User: The target is the DUF3293 domain-containing protein from Wenzhouxiangella.

Target sequence: MSCSRAGCSKNSSANGRRAVDGAIGSLSRLDGALIAAYRAALYRIADRFDLKIDQASPELAAWQLAHKVDCSALLTACNPAGQRVDERVNQSATAALAARIRRAHWPHSPTLGLDPAGRWPAEPGFLVGGLALAPARELGRLFDQNAIVWAGSDAVPRLILLR

Starting minibinder: MTIYEILKIGYPFLQEDLAETQAEIAASGDDDERDDLEEDAREIRRDMATTKRFIDQLAAEMQ

Computed backbone of the complex, before any changes:
């Protein structure tokens, strides 16, 4: 039995940081275009199936059942606060997130966030089983992320804004 | 939060992972399992070294 770290060495992607778009109406951390981009993304799990925000997923339900969990969170450590960073820095942050997940003994699978328009490179992350919404938010904030994806027992991935 | 701060938060997670893996190696009675764990430890050490290097570089740039 071996512990694979292949997902931890995935290339970075340029996720939008929650930008403060002006004061009162001219500075918005998450304007409609950014939220639409997050919703348009394809979230590929273990190179086996894809998730879309607000779409129930029989494959996610099966994944949760197989891991004996009733919720899951999709998290990344890449490009914290939407800052484009060196690929090696993203790899280091991803390794740290993986270590946190492994030591907490949460079942998990590697993921890739994909831009269907091809404007941004694939963003590695993890689908983490059994991580309830409140601690999922906390873990996303620990790595300074703008948003996470979370699903309950209904296996409907939902976009959760951390800002 | 700066990149430096995020890596500083993450580095202890790698340290904990290494320490637990080393304990599992010491407790293992099966050669195949121990070999797998030793490979895991090598990977964690590589990740720690890379992370430490970036932390030190960023700390120096902040002077």
């Amino acid at each position: 039995m071996s512990c694979s770290r292949a997902g931890c060495s995935k290339n970075s992607s340029a996720n939008g940081r929650r930008a403060v778009d002006g004061a009162i109406g001219s500075l918005s951390r998450l304007d409609g275009a950014l939220i639409a981009a997050y919703r348009a993304a394809l979230y590929r799990i273990a190179d086996r199936f894809d998730l879309k925000i607000d779409q129930a997923s029989p494959e996610l339900a099966a994944w949760q059942l197989a891991h004996k969990v009733d919720c899951s969170a999709l998290l990344t450590a890449c490009n914290p606060a939407g800052q484009r960073v060196d690929e090696r820095v993203n790899q280091s942050a991803t390794a740290a997130l993986a270590a946190r997940i492994r030591r907490a003994h949460w079942p998990h699978s590697p993921t890739l966030g994909l831009d269907p328009a091809g404007r941004w490179p694939a963003e590695p992350g993890f689908l983490v089983g059994g991580l309830a919404l409140a601690p999922a938010r906390e873990l996303g904030r620990l790595f300074d992320q703008n948003a996470i994806v979370w699903a309950g027992s209904d296996a409907v991935p939902r976009l959760i804004l951390l800002r | 939060m700066t990149i430096y701060e995020i890596l500083k938060i993450g580095y202890p997670f790698l340290q904990e992972d290494l320490a637990e893996t080393q304990a599992e190696i010491a407790a293992s009675g099966d050669d195949d399992e121990r070999d797998d764990l030793e490979e895991d430890a090598r990977e964690i050490r590589r990740d720690m070294a890379t992370t430490k290097r970036f932390i030190d570089q960023l700390a120096a740039e902040m002077q």

Expert: All the structures and binding outcomes here are computed predictions, and none has been measured.

User: Binder Phe54, on helix 2, rests against target Arg88 and Val89. Is binding enhanced by the F54H variant?

Expert: No, it is predicted to be diminished, so the starting design stays. No reliable binding pose emerges, but histidine may be too polar for a spot beside target Val89.

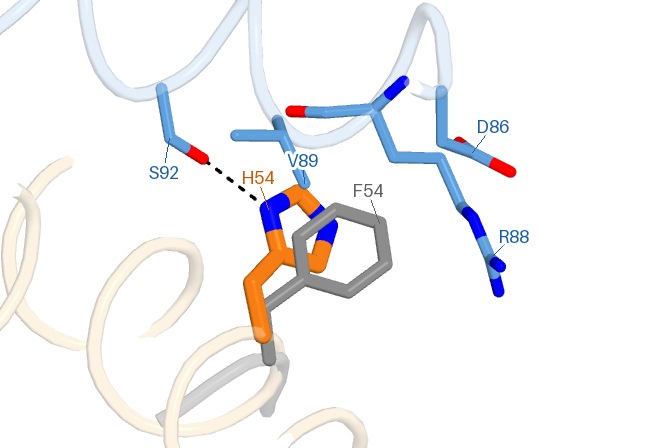
F54H near target Asp86, Arg88, Val89 and Ser92, with the old side chain gray, the new one orange and target residues blue. Dashes in these pictures mark polar contacts in a single prediction; only those that persist from model to model count as bonds in the text.

User: Binder Glu43, on helix 2, has no steady target contact. Before I put E43S on the order sheet, does it hurt binding?

Expert: No, it is predicted to be essentially neutral, and it isn't kept. Serine makes no steady contact either, which probably explains the tolerance.

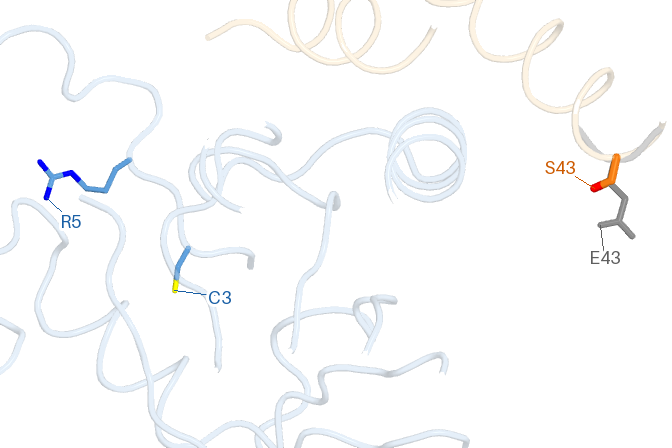
E43S with target Cys3 and Arg5.

User: Binder Met1 touches target Asp144, binder Leu14 covers target Ala95, Ala96 and Ala99, and binder Glu43 has no partner. Would M1F+L14Y+E43T bind any differently from the best design so far?

Expert: Yes, more weakly in the prediction, so it is dropped. The variant has no dependable placement. Tyrosine may be too bulky for the alanine patch, but no mutation is isolated.

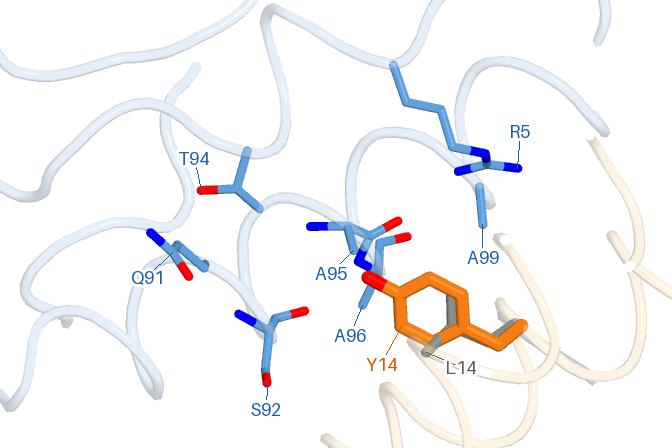
L14Y laid onto the earlier pose, near target Ala95, Ala96 and Ala99.

User: Binder Glu20, on helix 1, forms a salt bridge with target Arg103. Evaluate E20N against the best design so far.

Expert: It probably underperforms, and Glu20 stays. The docking becomes uncertain, perhaps because asparagine gives up the charge pair and offers little in exchange.

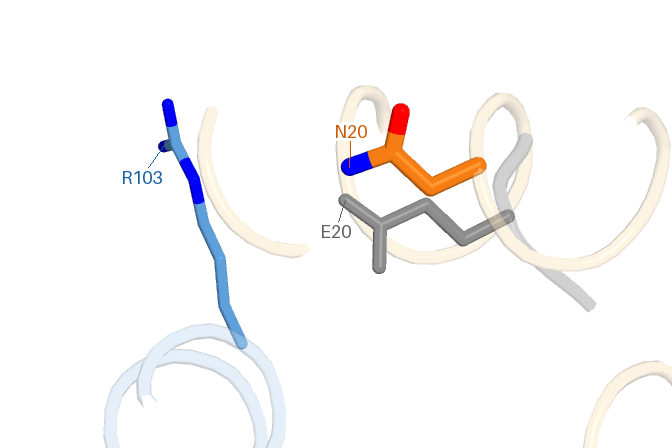
E20N beside target Arg103.

User: E20R+D47A changes that same glutamate and binder Asp47, which lies against target Ala95. In what direction, if any, would it move binding?

Expert: Downward, by prediction, so neither mutation is kept. No trustworthy pose results. Binder Arg20 could repel target Arg103, though D47A may also contribute.

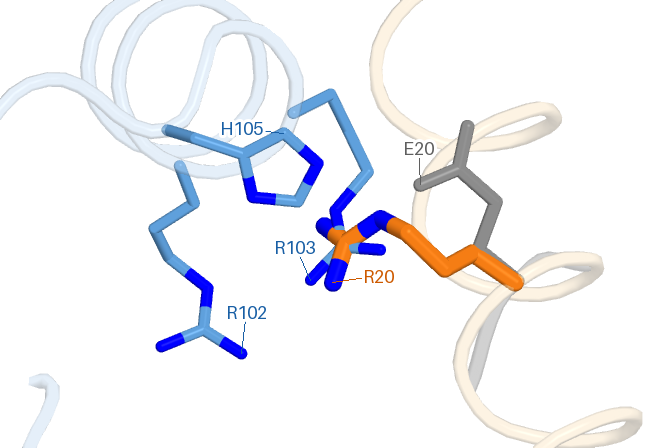
E20R laid onto the earlier pose, near target Arg102, Arg103 and His105.

User: On binder helix 2, Asp36 has no steady contact and Asp47 meets target Ala95. Is binding enhanced by D36L+D47N?

Expert: Yes, predicted binding is enhanced, making this the best design so far. Binder Asn47 still meets target Ala95, and binder Leu36 finds no partner, so the contacts don't explain the gain. A neutral amide may sit more easily against alanine than a charge does, but either mutation could be responsible.

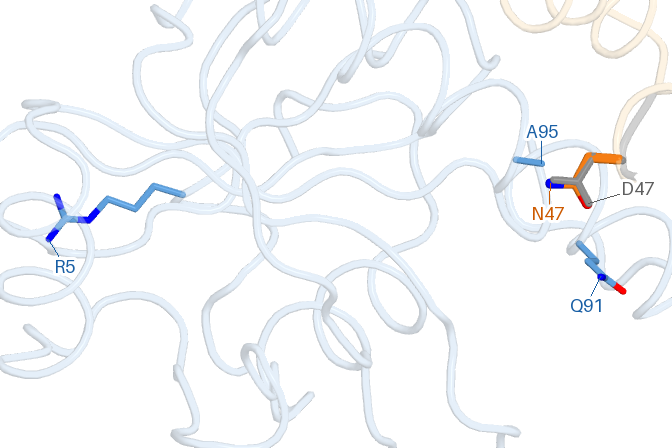
D47N with target Arg5, Gln91 and Ala95.

User: In this design, binder Glu20 hydrogen-bonds to target His105. Before I order E20A, does it hurt binding?

Expert: No, it is predicted to help, and it is carried forward. Binder Ala20 and Asp17 both now nestle against target Arg103, while binder Phe13 and Leu14 lose touch with target Ala99. A small side chain may let the arginine settle against helix 1 in a way that asparagine, tried in the starting design, does not.

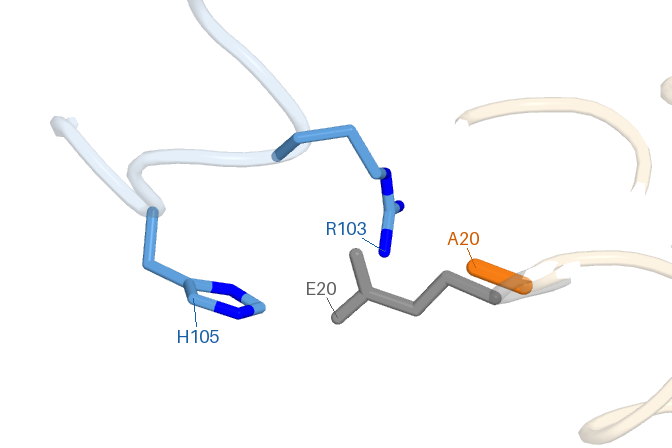
E20A beside target Arg103 and His105.

User: Binder Asp17 touches target Ala99 and Arg103 and forms salt bridges with Arg102 and Arg103. Binder Phe54 lies on target Arg88 and Val89, and binder Gln57 has no steady contact. Would D17F+F54L+Q57E bind any differently?

Expert: Yes, it is expected to bind more strongly, and all three are kept. Binder Phe17 lies across target Ala99, Arg102 and Arg103, binder Leu54 retains both contacts, and binder Glu57 forms a salt bridge with target Arg88. Elsewhere, binder Phe13 reaches target Ala96 and binder Asp40 pairs with target Arg102.

Arginine has a hydrocarbon stem and a charged tip, so it plausibly welcomes both nonpolar packing and acids. No single mutation can take the credit.

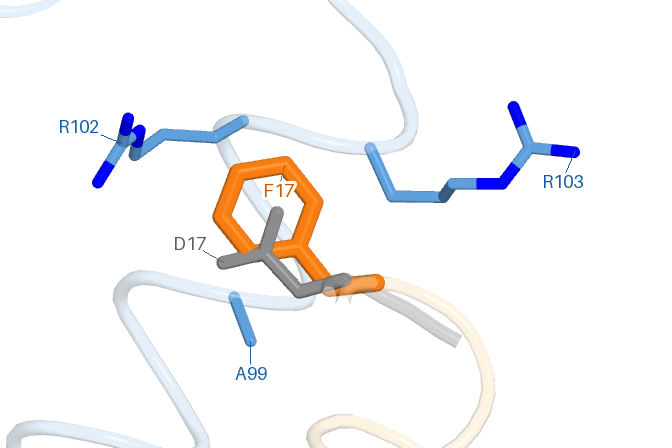
D17F with target Ala99, Arg102 and Arg103.

User: Binder Leu14 covers target Ala95 and Ala96, binder Thr51 hydrogen-bonds to target Ser92, and binder Leu54 meets target Arg88 and Val89. Which way, if any, would L14A+T51V+L54V move binding?

Expert: Sharply downward in the prediction, so it is discarded. No credible pose remains. Shortening two leucines and removing a hydroxyl likely costs both packing and the hydrogen bond, in unknown shares.

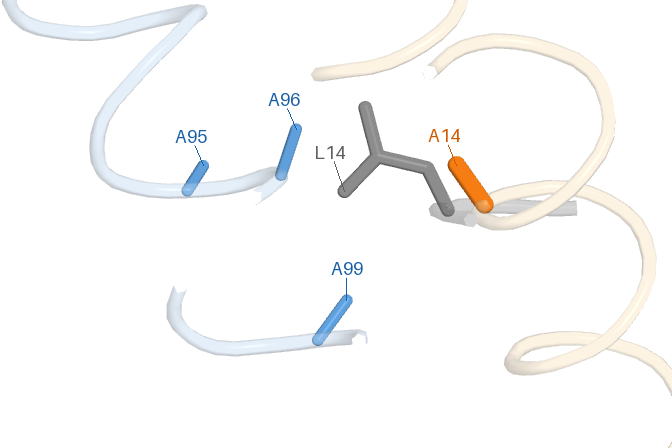
L14A laid onto the earlier pose, near target Ala95, Ala96 and Ala99.

User: Binder Gln15, on helix 1, has no steady contact, and Thr50, on helix 2, only grazes target Ser92. Is binding enhanced by Q15E+T50S?

Expert: Yes, computed binding is enhanced, and this becomes the best design so far. Neither new residue gains a contact, but binder Thr51 now presses against target Ser92 as well as hydrogen-bonding to it. Trimming its neighbor may allow a closer fit, though the added charge could also matter.

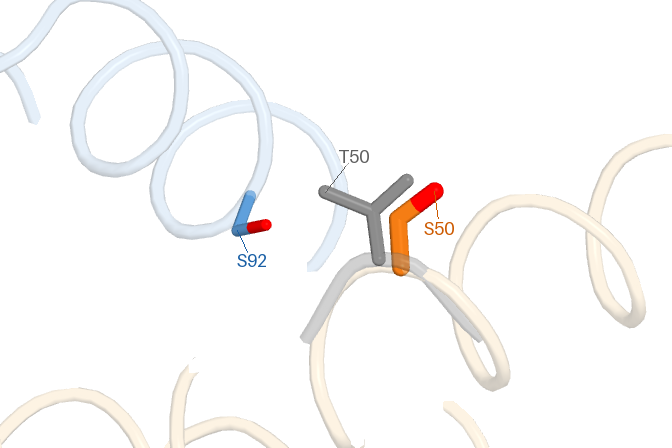
T50S beside target Ser92.

User: Binder Phe13 sits among target Ala96, Arg100, Leu142 and Phe143, and binder Ala20 touches target Arg103. Is binding enhanced by F13L+A20Q?

Expert: No, it is predicted to be greatly diminished, and the pair is dropped. Binder Leu13 loses target Leu142 and Phe143, while binder Gln20 only brushes target Arg102, Arg103 and His105. Binder Glu16 gains a salt bridge to target Arg103, but binder Thr51 loses its packing. Leucine seems too small to span the ring's site, though this round cannot separate the two mutations.

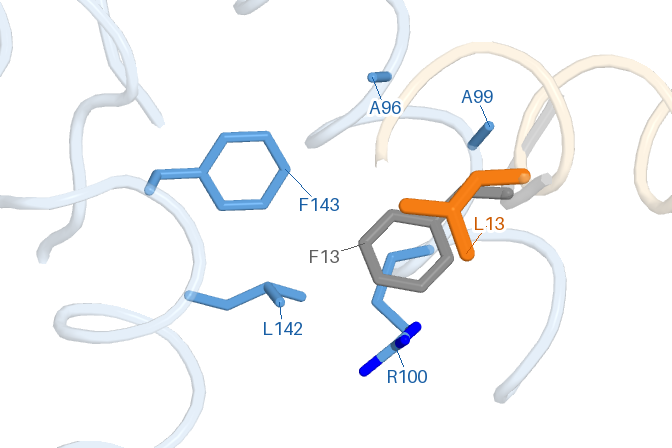
F13L among target Ala96, Arg100, Leu142 and Phe143.

User: Binder Ile6 contacts target Pro80, Phe143 and Asp144, with binder Phe13 and Ala20 as before. Before I order I6F+F13L+A20Q, does it hurt binding?

Expert: Yes, predicted binding suffers, so it isn't adopted. Binder Phe6 reaches target Pro80, Val89, Ala93 and Phe143, while binder Leu13 holds only target Arg100 and Phe143. Binder Gln20 and Glu16 both lean on target Arg103, adding a hydrogen bond to its backbone and a salt bridge, respectively. However, binder Thr51 and Leu54 lose their packing against target Ser92 and Val89. The new contacts apparently compensate only in part.

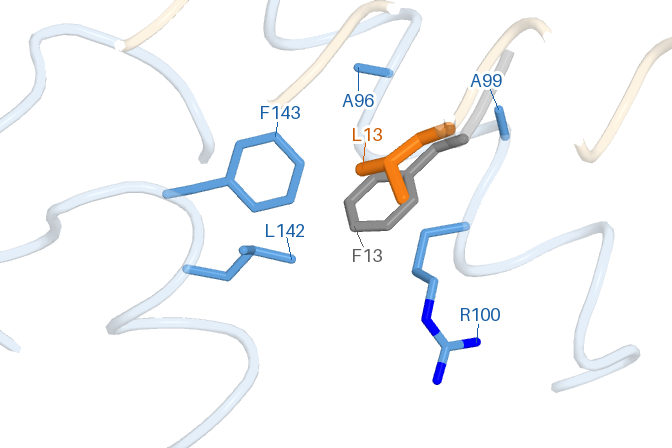
F13L with target Ala96, Arg100, Leu142 and Phe143.

User: Binder Leu14 rests on target Ala95 and Ala96, and binder Glu16 skims target Arg103. Would L14V+E16Y bind any differently from the best design so far?

Expert: Yes, far more weakly by prediction, so it is set aside. The binder finds no settled position. Valine may fall short of the alanines and favors helices less than leucine, but the tyrosine could share the blame.

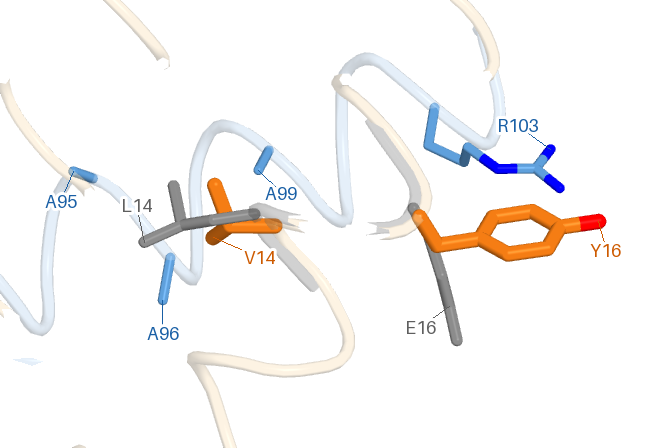
L14V+E16Y laid onto the earlier pose, near target Ala95, Ala96, Ala99 and Arg103.

User: Binder Glu24, on helix 1, has no steady contact, while Phe13 and Ala20 retain theirs around target Phe143 and Arg103. Evaluate F13L+A20Q+E24R.

Expert: It probably underperforms the best design so far by a wide margin and isn't kept. Without a reliable pose, I can only suggest lost aromatic packing and an unfavorable charge reversal.

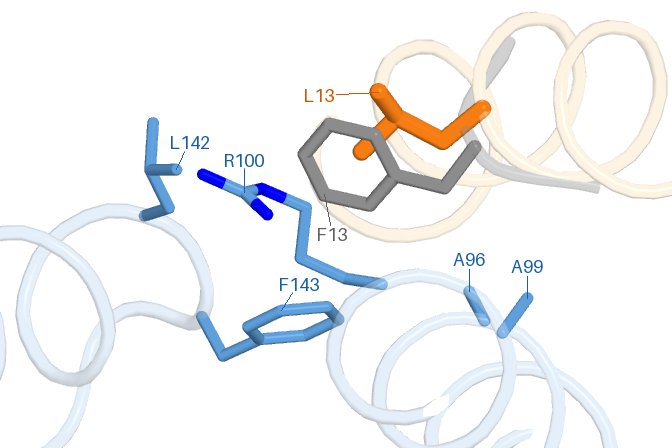
F13L laid onto the earlier pose, near target Arg100, Leu142 and Phe143.

User: In what direction, if any, would E24R alone move binding, given that binder Glu24 has no steady partner?

Expert: Steeply downward, as modelled, so Glu24 stays. The docking is uncertain, and direct contacts don't explain the loss. Swapping a negative charge for a positive one may weaken attraction to this arginine-rich face of the target.

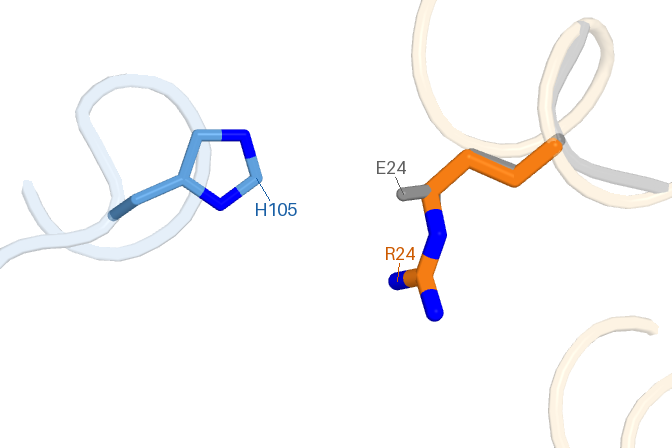
E24R laid onto the earlier pose, near target His105.

User: Binder Phe13 spans target Ala96, Arg100, Leu142 and Phe143. Is binding enhanced by F13L alone?

Expert: No, predicted binding is greatly diminished, and Phe13 stays. No convincing pose survives this single change, which suggests that the site needs the ring's reach and flat shape as well as its nonpolar character.

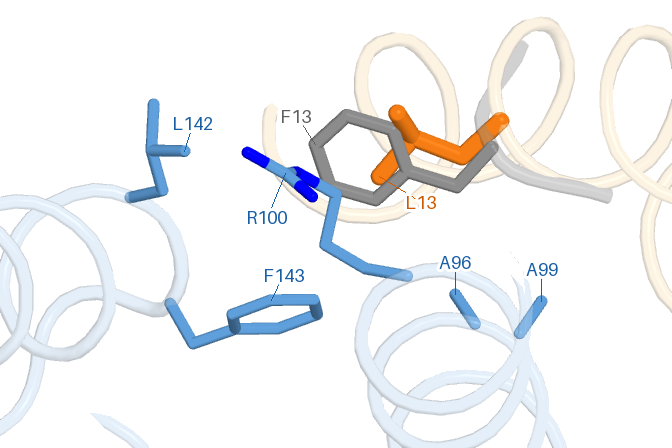
F13L laid onto the earlier pose, among target Ala96, Arg100, Leu142 and Phe143.

User: F13L+S50F changes that same ring and binder Ser50, which lightly touches target Ser92. Before it goes on the order sheet, does it hurt binding?

Expert: Yes, binding is expected to suffer badly, so it is dropped. The variant cannot be placed reliably. F13L could account for that by itself, leaving the effect of S50F unclear.

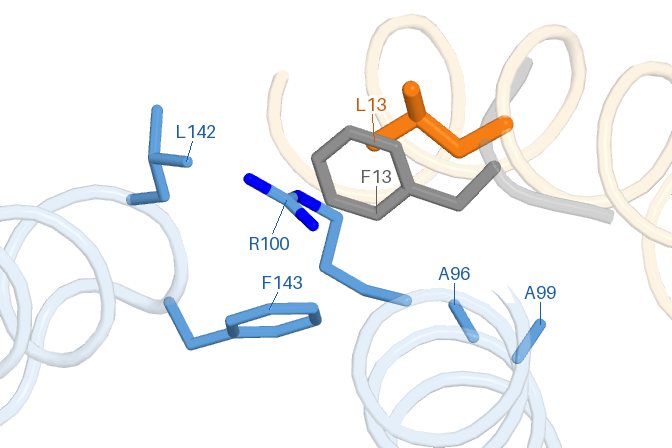
F13L laid onto the earlier pose, beside target Ala99, Arg100 and Phe143.

User: With binder Phe13 in its site around target Phe143 and binder Glu24 unpartnered, would F13L+E24R bind any differently?

Expert: Yes, much more weakly in the prediction, and it isn't kept. There is no clear pose, in line with each mutation's effect alone.

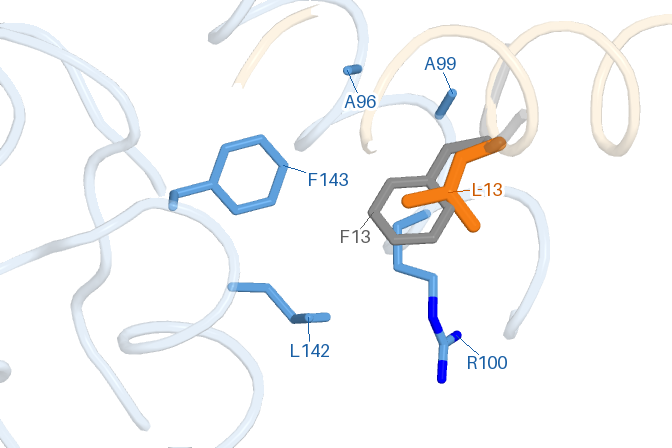
F13L laid onto the earlier pose, with target Ala96, Leu142 and Phe143.

User: Evaluate F13L+E24R+S50F, which changes those two binder residues plus Ser50, at the edge of target Ser92.

Expert: It probably falls far below the best design so far, which stands. Again no dependable pose appears, and a ring at binder position 50 seemingly cannot offset the other two mutations.

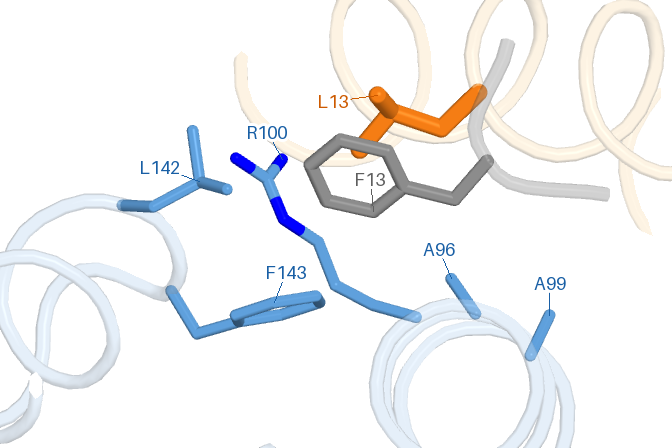
F13L near target Ala96, Ala99, Arg100, Leu142 and Phe143.

User: Which design is best overall?

Expert: The one from round 10, carrying Q15E+D17F+E20A+D36L+D47N+T50S+F54L+Q57E. It is predicted to bind far better than the start, with a confidently modelled interface.

Final sequence: MTIYEILKIGYPFLEEFLAATQAEIAASGDDDERDLLEEDAREIRRNMASTKRLIDELAAEMQ

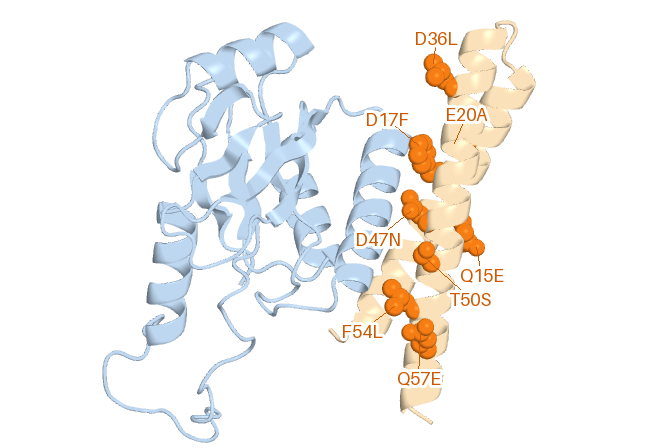
The final complex, with the target pale blue, the binder pale orange and side chains that differ from the start as orange spheres.

User: What does this target want from a binder?

Expert: The predictions favor a nonpolar face on binder helix 1. The clearest case is aromatic Phe13, against target Ala96, Arg100, Leu142 and Phe143. Beside it, they favor leucine at binder position 14 over target Ala95 and Ala96, phenylalanine at 17 across target Arg102 and Arg103, and a small alanine at 20.

On helix 2, they favor neutral Asn47 at target Ala95, the Thr51 hydroxyl at target Ser92, and a sizable nonpolar residue at 54 against target Arg88 and Val89. The binder's acidic Asp40 and Glu57 pair with target Arg102 and Arg88. Binder positions 14, 17, 47, 51 and 57 change only in combinations, and 40 never does, so their individual roles are less certain.

The predictions disfavor leucine at binder position 13, asparagine at 20, histidine at 54 and every combination that replaces Leu14. They also disfavor arginine in place of binder Glu24, suggesting that against this arginine-rich surface, charge can matter even without a steady contact.